# Nanobody mutations against an FtsK gamma domain-containing protein

Target, an FtsK gamma domain-containing protein from the Telluria group: MNSDEAGIPSDAVGQNTFSDALLAQAMSFVRLLEHAEGGLISSPETVLQIRFGFSLARSLALAKRLERLGCWSIYIDKDGLRQAQVLCP

Starting nanobody, numbered sequentially rather than by an antibody scheme: QVQLQESGGGLVQAGGSLRLSCAASGNSSLLSLMGWYRQAPGKEREFVAAIVRSGITDYADSVKGRFTISRDNAKNTVYLQMNSLKPEDTAVYYCASGLWKYWGQGTQVTVSS

The predicted pose of the binder on its target:
């Protein structure tokens, strides 16, 4: 069950709280994306949203948490789209 | 562009097994990552498993140890072996590729108790 586990709110509080198990899954998924697509992942928030079933806001929070952990670096390209450069070995 | 065609769904008793197949064709660069999602009535579509061309896999916690994803790159076909099926596995199972831009039509899996 995702962030909506049995009555747990999916509001701003839930958006910034990720268990160690979830973060490990997310890091493993980023490595899988690197193998599949190379080291640059377009629209990382959308890819995470679809993988984990989170709201867009929670998916953005997860993307930023992965950046703080050094897993990838997020920037805005010339077309205004988010790009994530994978950094985690 | 990509075409995805699922098969292998059906009715099975709890504790039983099914093997789903997804035959893929089209631009091979869009077939590097392939996976399975499922959607039960009244619920959102849920990730099940994914596999890259190299064989590296990812599984939802709810299916780890019971489901196995594999692929035959020569046939562009991805498989989902589903063991120890439970009523809560009842859903339409969809094959997906292209960072989830392309989806098949789905195959129904029904697990009776």
């Amino acid at each position: 069950m995702n962030s909506d586990e049995a009555g747990i709110p999916s509001d701003a509080v839930g958006q910034n709280t990720f268990s160690d198990a979830l973060l490990a899954q997310a890091m493993s998924f980023v490595r899988l994306l690197e193998h599949a697509e190379g080291g640059l992942i377009s629209s990382p928030e959308t890819v995470l949203q679809i993988r984990f079933g989170f709201s867009l806001a929670r998916s953005l929070a997860l993307a930023k948490r992965l950046e703080r952990l050094g897993c990838w670096s997020i920037y805005i390209d010339k077309d205004g789209l988010r790009q994530a450069q994978v950094l985690c070995p | 562009q990509v075409q995805l065609q699922e098969s292998g769904g059906g009715l099975v008793q709890a504790g039983g097994s099914l093997r789903l197949s997804c035959a893929a064709s089209g631009n091979s660069s869009l077939l590097s990552l392939m996976g399975w999602y499922r959607q039960a009535p009244g619920k959102e579509r849920e990730f099940v498993a994914a596999i890259v061309r190299s064989g590296i896999t990812d599984y939802a916690d709810s299916v780890k140890g019971r489901f196995t994803i594999s692929r035959d790159n020569a046939k562009n076909t991805v498989y989902l072996q589903m063991n120890s099926l439970k009523p809560e596995d009842t859903a339409v199972y969809y094959c997906a590729s292209g960072l989830w831009k392309y989806w098949g039509q789905g195959t129904q899996v029904t697990v009776s108790s």

Nothing here was measured experimentally: all structures and binding effects are computational predictions.

## CDR3 and the CDR2 salt bridge

Put simply, L99F in CDR3 was predicted to make the binder stick less tightly. The leucine had packed against target E37, and the phenylalanine kept that contact while also reaching target L33. The ring may have been too bulky or rigid for the spot, so the starting sequence remained the working design.

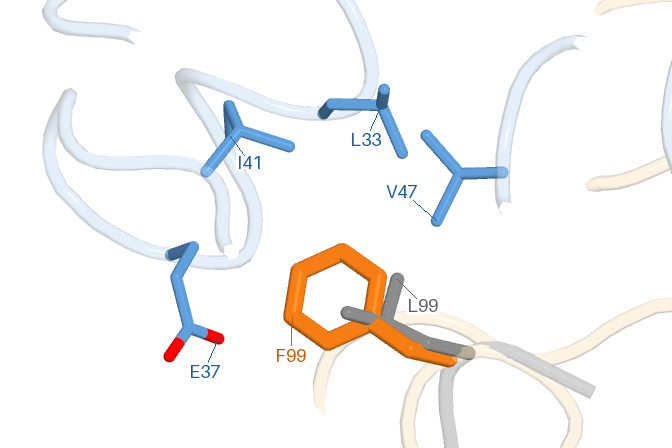
L99F, with the old side chain in gray, the new one in orange, and target L33, E37, I41 and V47 in blue. Only one of the repeated predictions is pictured each time, with dashes for its possible hydrogen bonds; the description keeps to bonds found in a majority of the models.

Between the working design and its D58E variant in CDR2, neither was the better predicted binder. Both acids formed a salt bridge with target R51. The longer glutamate also touched target F29, while binder L33, V52 and I56 picked up target A36, H35 and L32, respectively. Those additions brought no clear benefit, and D58 stayed.

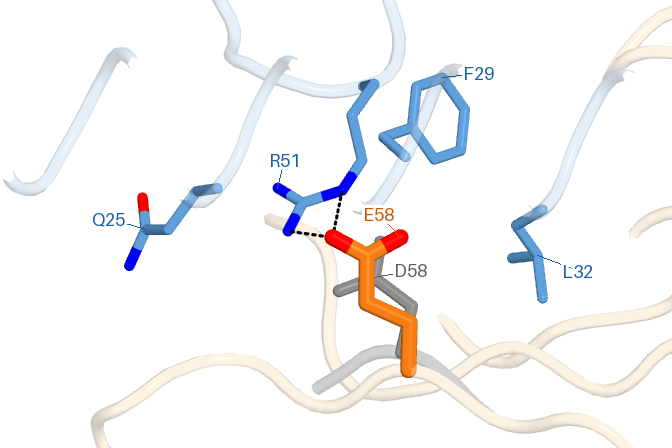
D58E with target Q25, F29, L32 and R51.

The computed outcome for W100F in CDR3 was a gain over the working design. Tryptophan had rested on target I50, whereas phenylalanine lay against both I50 and F29 of the target. The smaller, wholly nonpolar ring probably fitted this hydrophobic patch better. W100F was carried forward.

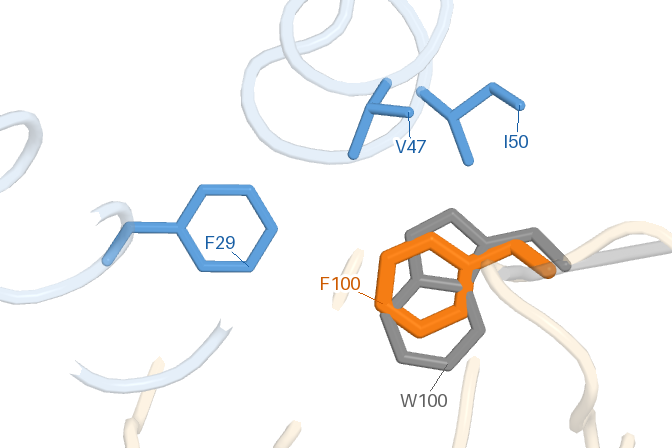
W100F with target F29, V47 and I50.

With F100 in place, D58E was predicted to loosen binding. Glutamate again kept the bridge to target R51 and added target F29, and binder I56 gained target L32. These contacts did not explain the loss, and the mutation was left out.

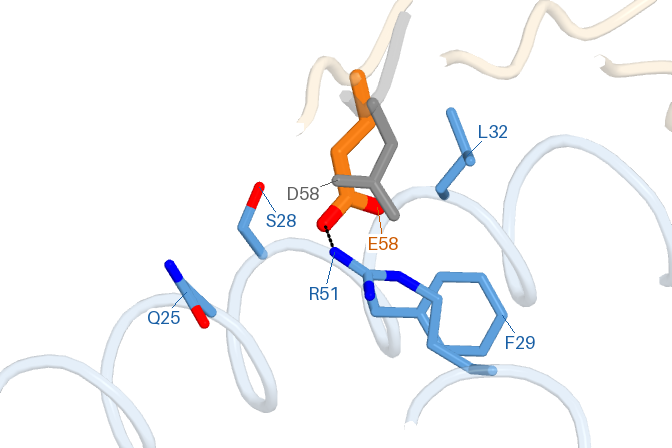
D58E with target Q25, S28, F29, L32 and R51.

Compared with the L99R variant, the working design was the better predicted binder. Where leucine had simply packed on target E37, arginine added a salt bridge to it and reached target S42, hydrogen bonding to its backbone. However, binder S32 lost its packing against target A36. The new polar bonds may not have repaid the cost of stripping water from a charged group, and L99 stayed.

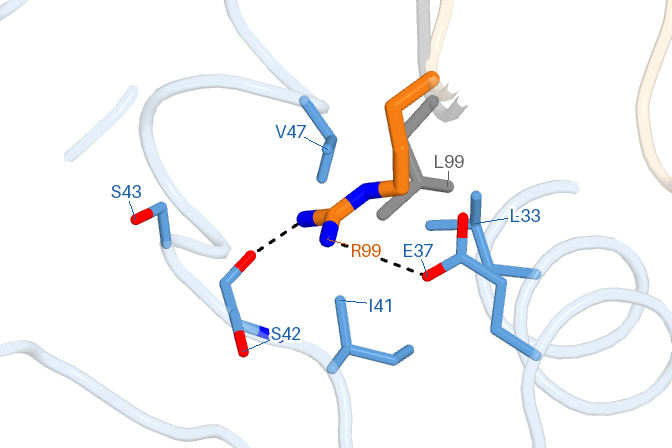
L99R with target L33, E37, I41, S42, S43 and V47.

## CDR1 and CDR2 along the target's helices

For A50N in CDR2, the modelled binding result was a gain. Alanine had only grazed target L32, and asparagine was similarly light in its contact with target F29 and R51. Elsewhere, binder framework residue W103 came to rest on target I50. The benefit may therefore have been indirect, through a small change in how the nanobody sat. A50N joined the working design.

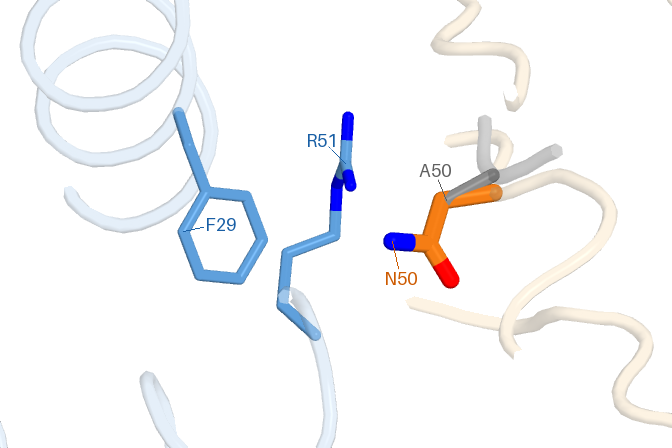
A50N with target F29 and R51.

S32N in CDR1 left the binder's predicted grip about as it was. Serine and asparagine both packed on target A36 and hydrogen bonded to its backbone, and binder V52 gained a contact with target H35. Either small polar side chain seemed able to do the job, so S32 was retained.

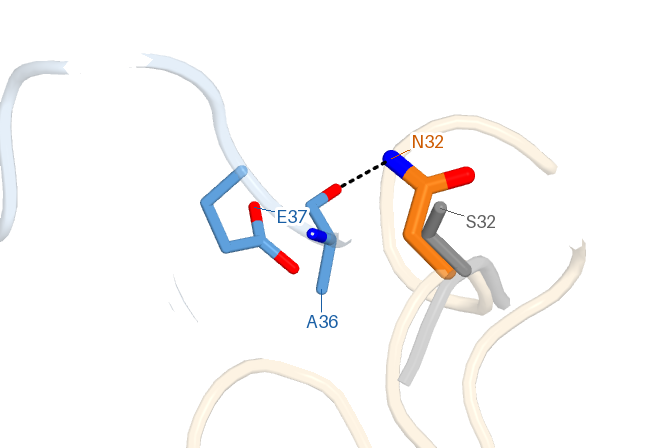
S32N with target A36 and E37.

Now that the working design carried N50 and F100, its D58E variant was the better predicted binder of the two. The salt bridge with target R51 persisted, but this time the glutamate leaned on target L32 rather than F29. N50 may have altered the room available, letting the extra methylene pack usefully. D58E was adopted, after being neutral in one background and harmful in another.

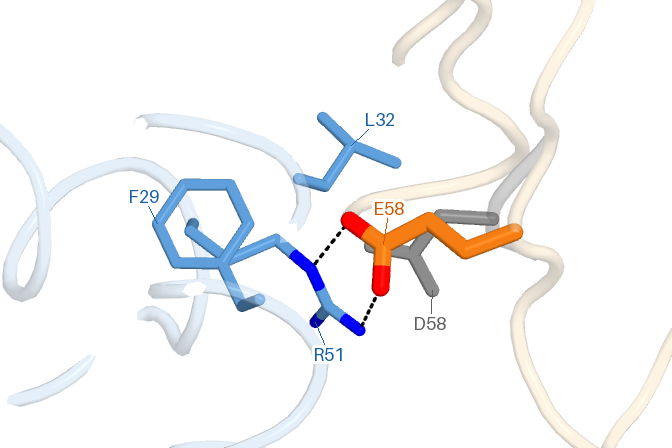
D58E with target F29, L32 and R51.

## The CDR3 patch and CDR2 position 54

Against this updated working design, L99R came out as a predicted loss. Leucine by now packed on target E37 and V47. Arginine kept both, added target L33 and formed a salt bridge with E37. Taken with the phenylalanine result, this suggested that the site preferred a compact aliphatic side chain to a larger one, even with a complementary charge. L99 was kept.

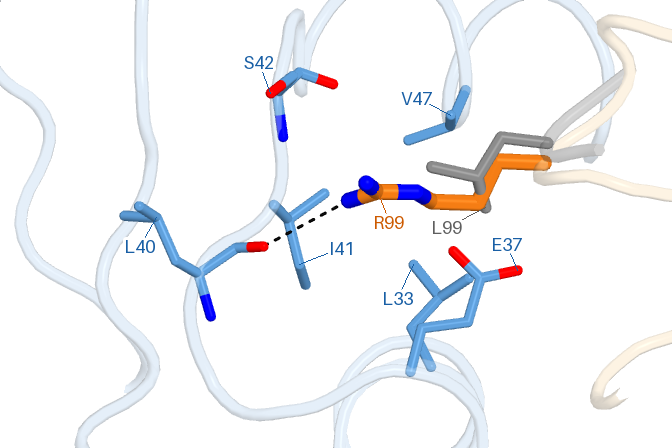
L99R with target L33, E37, L40, I41, S42 and V47.

The reversion F100W was predicted to make the binder hold less tightly. Both rings touched target F29, V47 and I50, so the visible differences lay elsewhere. Binder V52 gained target H35, but binder L99 lost target V47 and binder W103 lost target I50. The larger indole probably kept its neighbors from settling against the target, and F100 stayed.

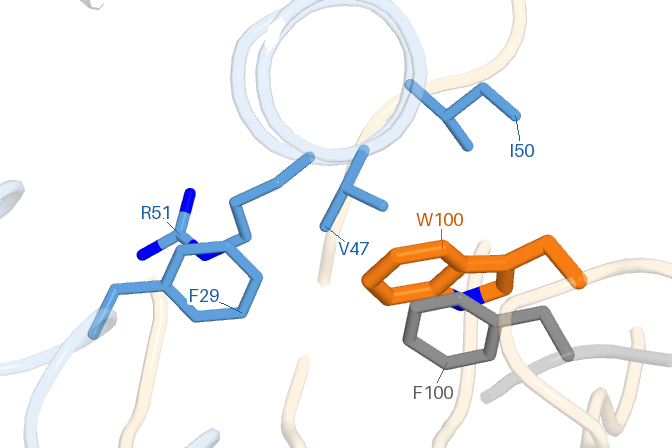
F100W with target F29, V47, I50 and R51.

The predictions did not separate the working design from its S54G variant in CDR2. Neither serine nor glycine made lasting contact with the target, which probably explained why removing the side chain mattered so little. S54 was left in place.

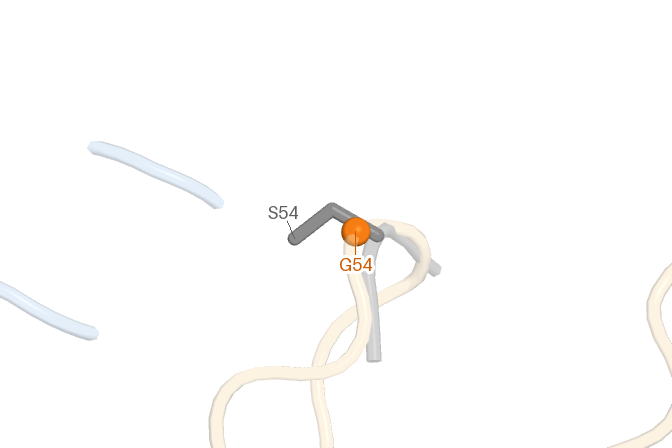
S54G, with no target residue close enough to be drawn.

## The surface around target L32 and A36

The computed outcome for S32N, this time with E58 present, was a wash. Asparagine reproduced serine's packing and backbone hydrogen bond at target A36, and binder V52 again picked up target H35. The amide apparently offered nothing beyond the hydroxyl, so the working design kept S32.

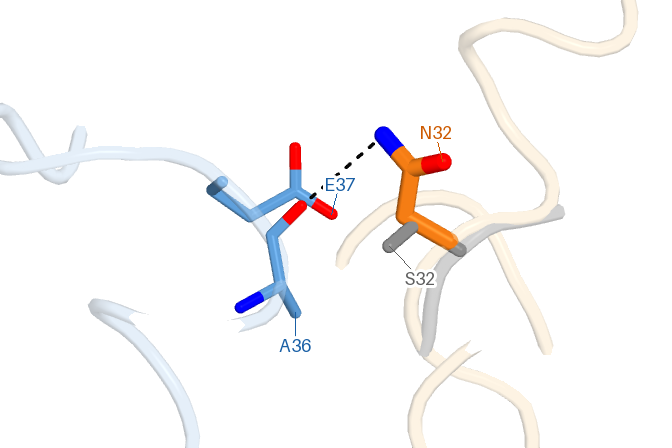
S32N with target A36 and E37.

N50Q was predicted to weaken the binder's hold. Asparagine had only brushed target F29 and R51, while the longer glutamine pressed against target F29 and L32. That may have crowded the interface or pushed a polar amide too far into a hydrophobic surface. N50 was retained.

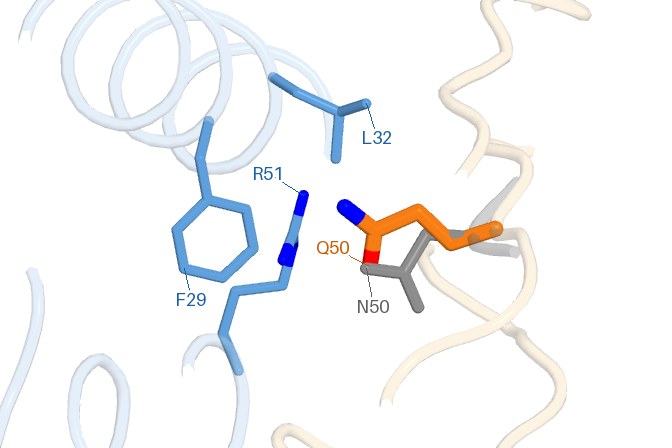
N50Q with target F29, L32 and R51.

Set beside the L33Y variant in CDR1, the working design was expected to bind better. The binder's leucine had packed on target L32. Tyrosine spread across target F29, L32 and L33, and binder N50 also gained target L32. Despite the wider footprint, the ring may have been too large or its hydroxyl poorly placed among nonpolar residues. The leucine stayed.

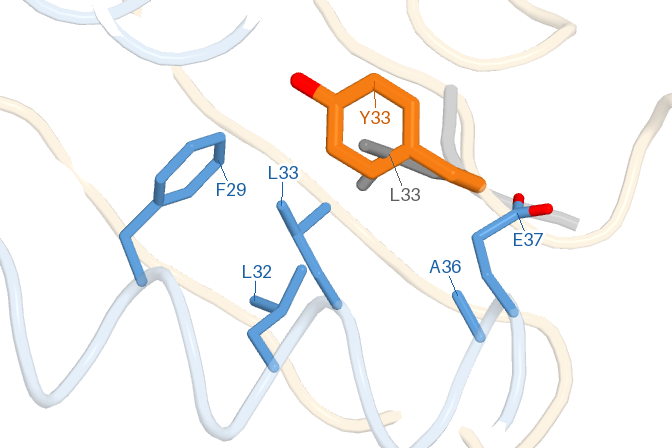
Binder mutation L33Y with target F29, L32, L33, A36 and E37.

For V52R in CDR2, the predicted result was a large loss relative to the working design. Valine had sat against target L32 and A36, but the arginine variant could not be placed reliably on the target, so its contacts were unknown. A long, charged side chain was plausibly a poor match for that close nonpolar spot. V52 was kept.

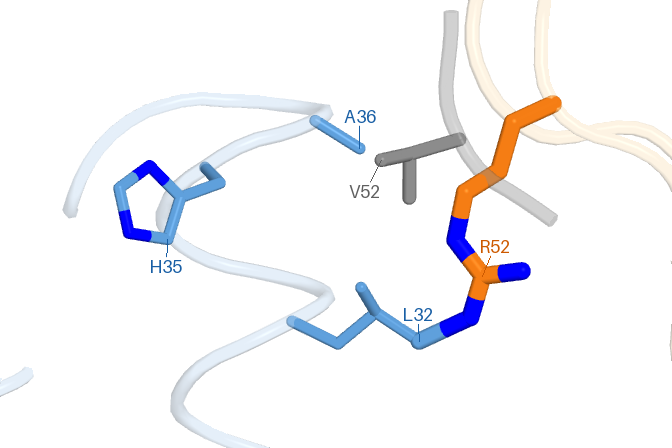
V52R with target L32, H35 and A36.

N50K was predicted to make the binder stick far less tightly. Asparagine had lain lightly against target F29 and R51, and with lysine no dependable binding arrangement emerged. Extra length may have hurt, as it appeared to with glutamine, and a positive charge near target R51 could have compounded the problem. N50 stayed.

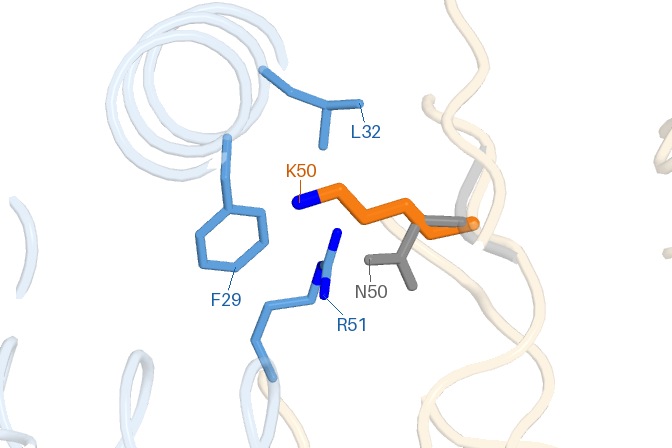
N50K, laid onto the earlier design's pose, with target F29, L32 and R51.

Of the working design and its V52A variant, neither was predicted to bind better. Alanine traded valine's packing on target L32 and A36 for glancing contact with those residues and target H35. Meanwhile, binder L33 reached target A36 and binder S54 packed against and hydrogen bonded to target H35, although binder L99 lost target V47. The neighbors seemed to compensate for the smaller side chain, and V52 was retained.

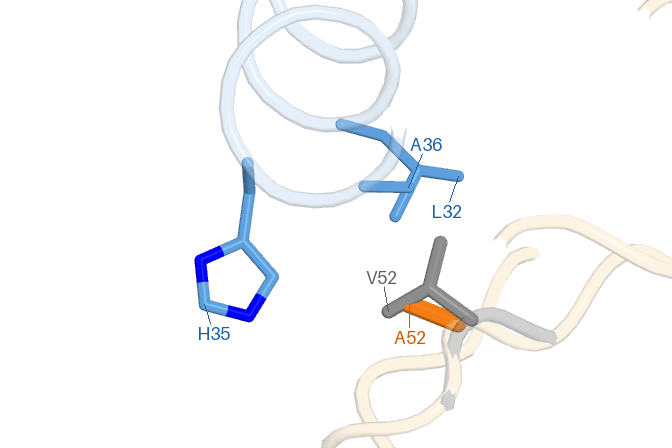
V52A with target L32, H35 and A36.

## The whole interface

The best design overall carried A50N/D58E/W100F. It was predicted to bind far better than the starting nanobody, with a confidently modelled interface.

Final sequence: QVQLQESGGGLVQAGGSLRLSCAASGNSSLLSLMGWYRQAPGKEREFVANIVRSGITEYADSVKGRFTISRDNAKNTVYLQMNSLKPEDTAVYYCASGLFKYWGQGTQVTVSS

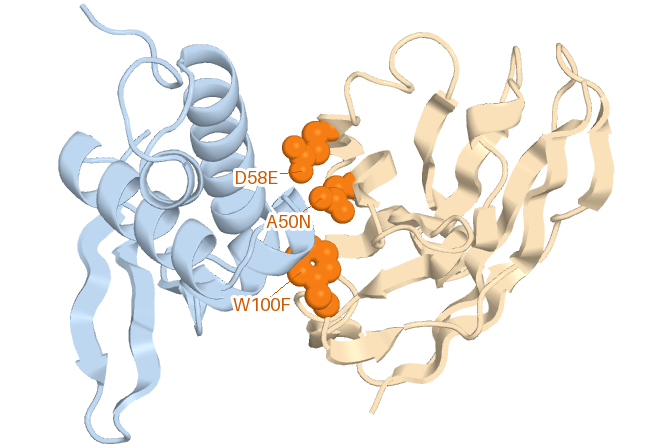
The final complex, with the target in pale blue, the binder in pale orange, and the side chains changed by A50N/D58E/W100F as orange spheres.

The predictions favored moderately sized nonpolar side chains against this largely helical face. Phenylalanine suited binder position 100, covering target F29, V47 and I50. Leucine suited binder position 99, against target E37 and V47, and binder position 33, against target L32. Binder position 52 accepted valine or alanine near target L32 and A36. Around these, binder Y37 and W103 packed on target I50, binder F47 on target R51 and binder I56 on target H35, though none of those binder residues was varied.

Among the polar positions, the predictions favored asparagine at binder position 50, and either serine or asparagine at 32 to hydrogen bond with the backbone of target A36. An acid at binder position 58 consistently paired with target R51, with glutamate preferred only once N50 was present.

The predictions argued against larger rings at binder positions 33, 99 and 100, glutamine at 50, and positive charges at 99 and especially at 50 and 52. Extra contacts often accompanied weaker predicted binding, so a side chain that fitted its site appeared to matter more than one that touched more of the target.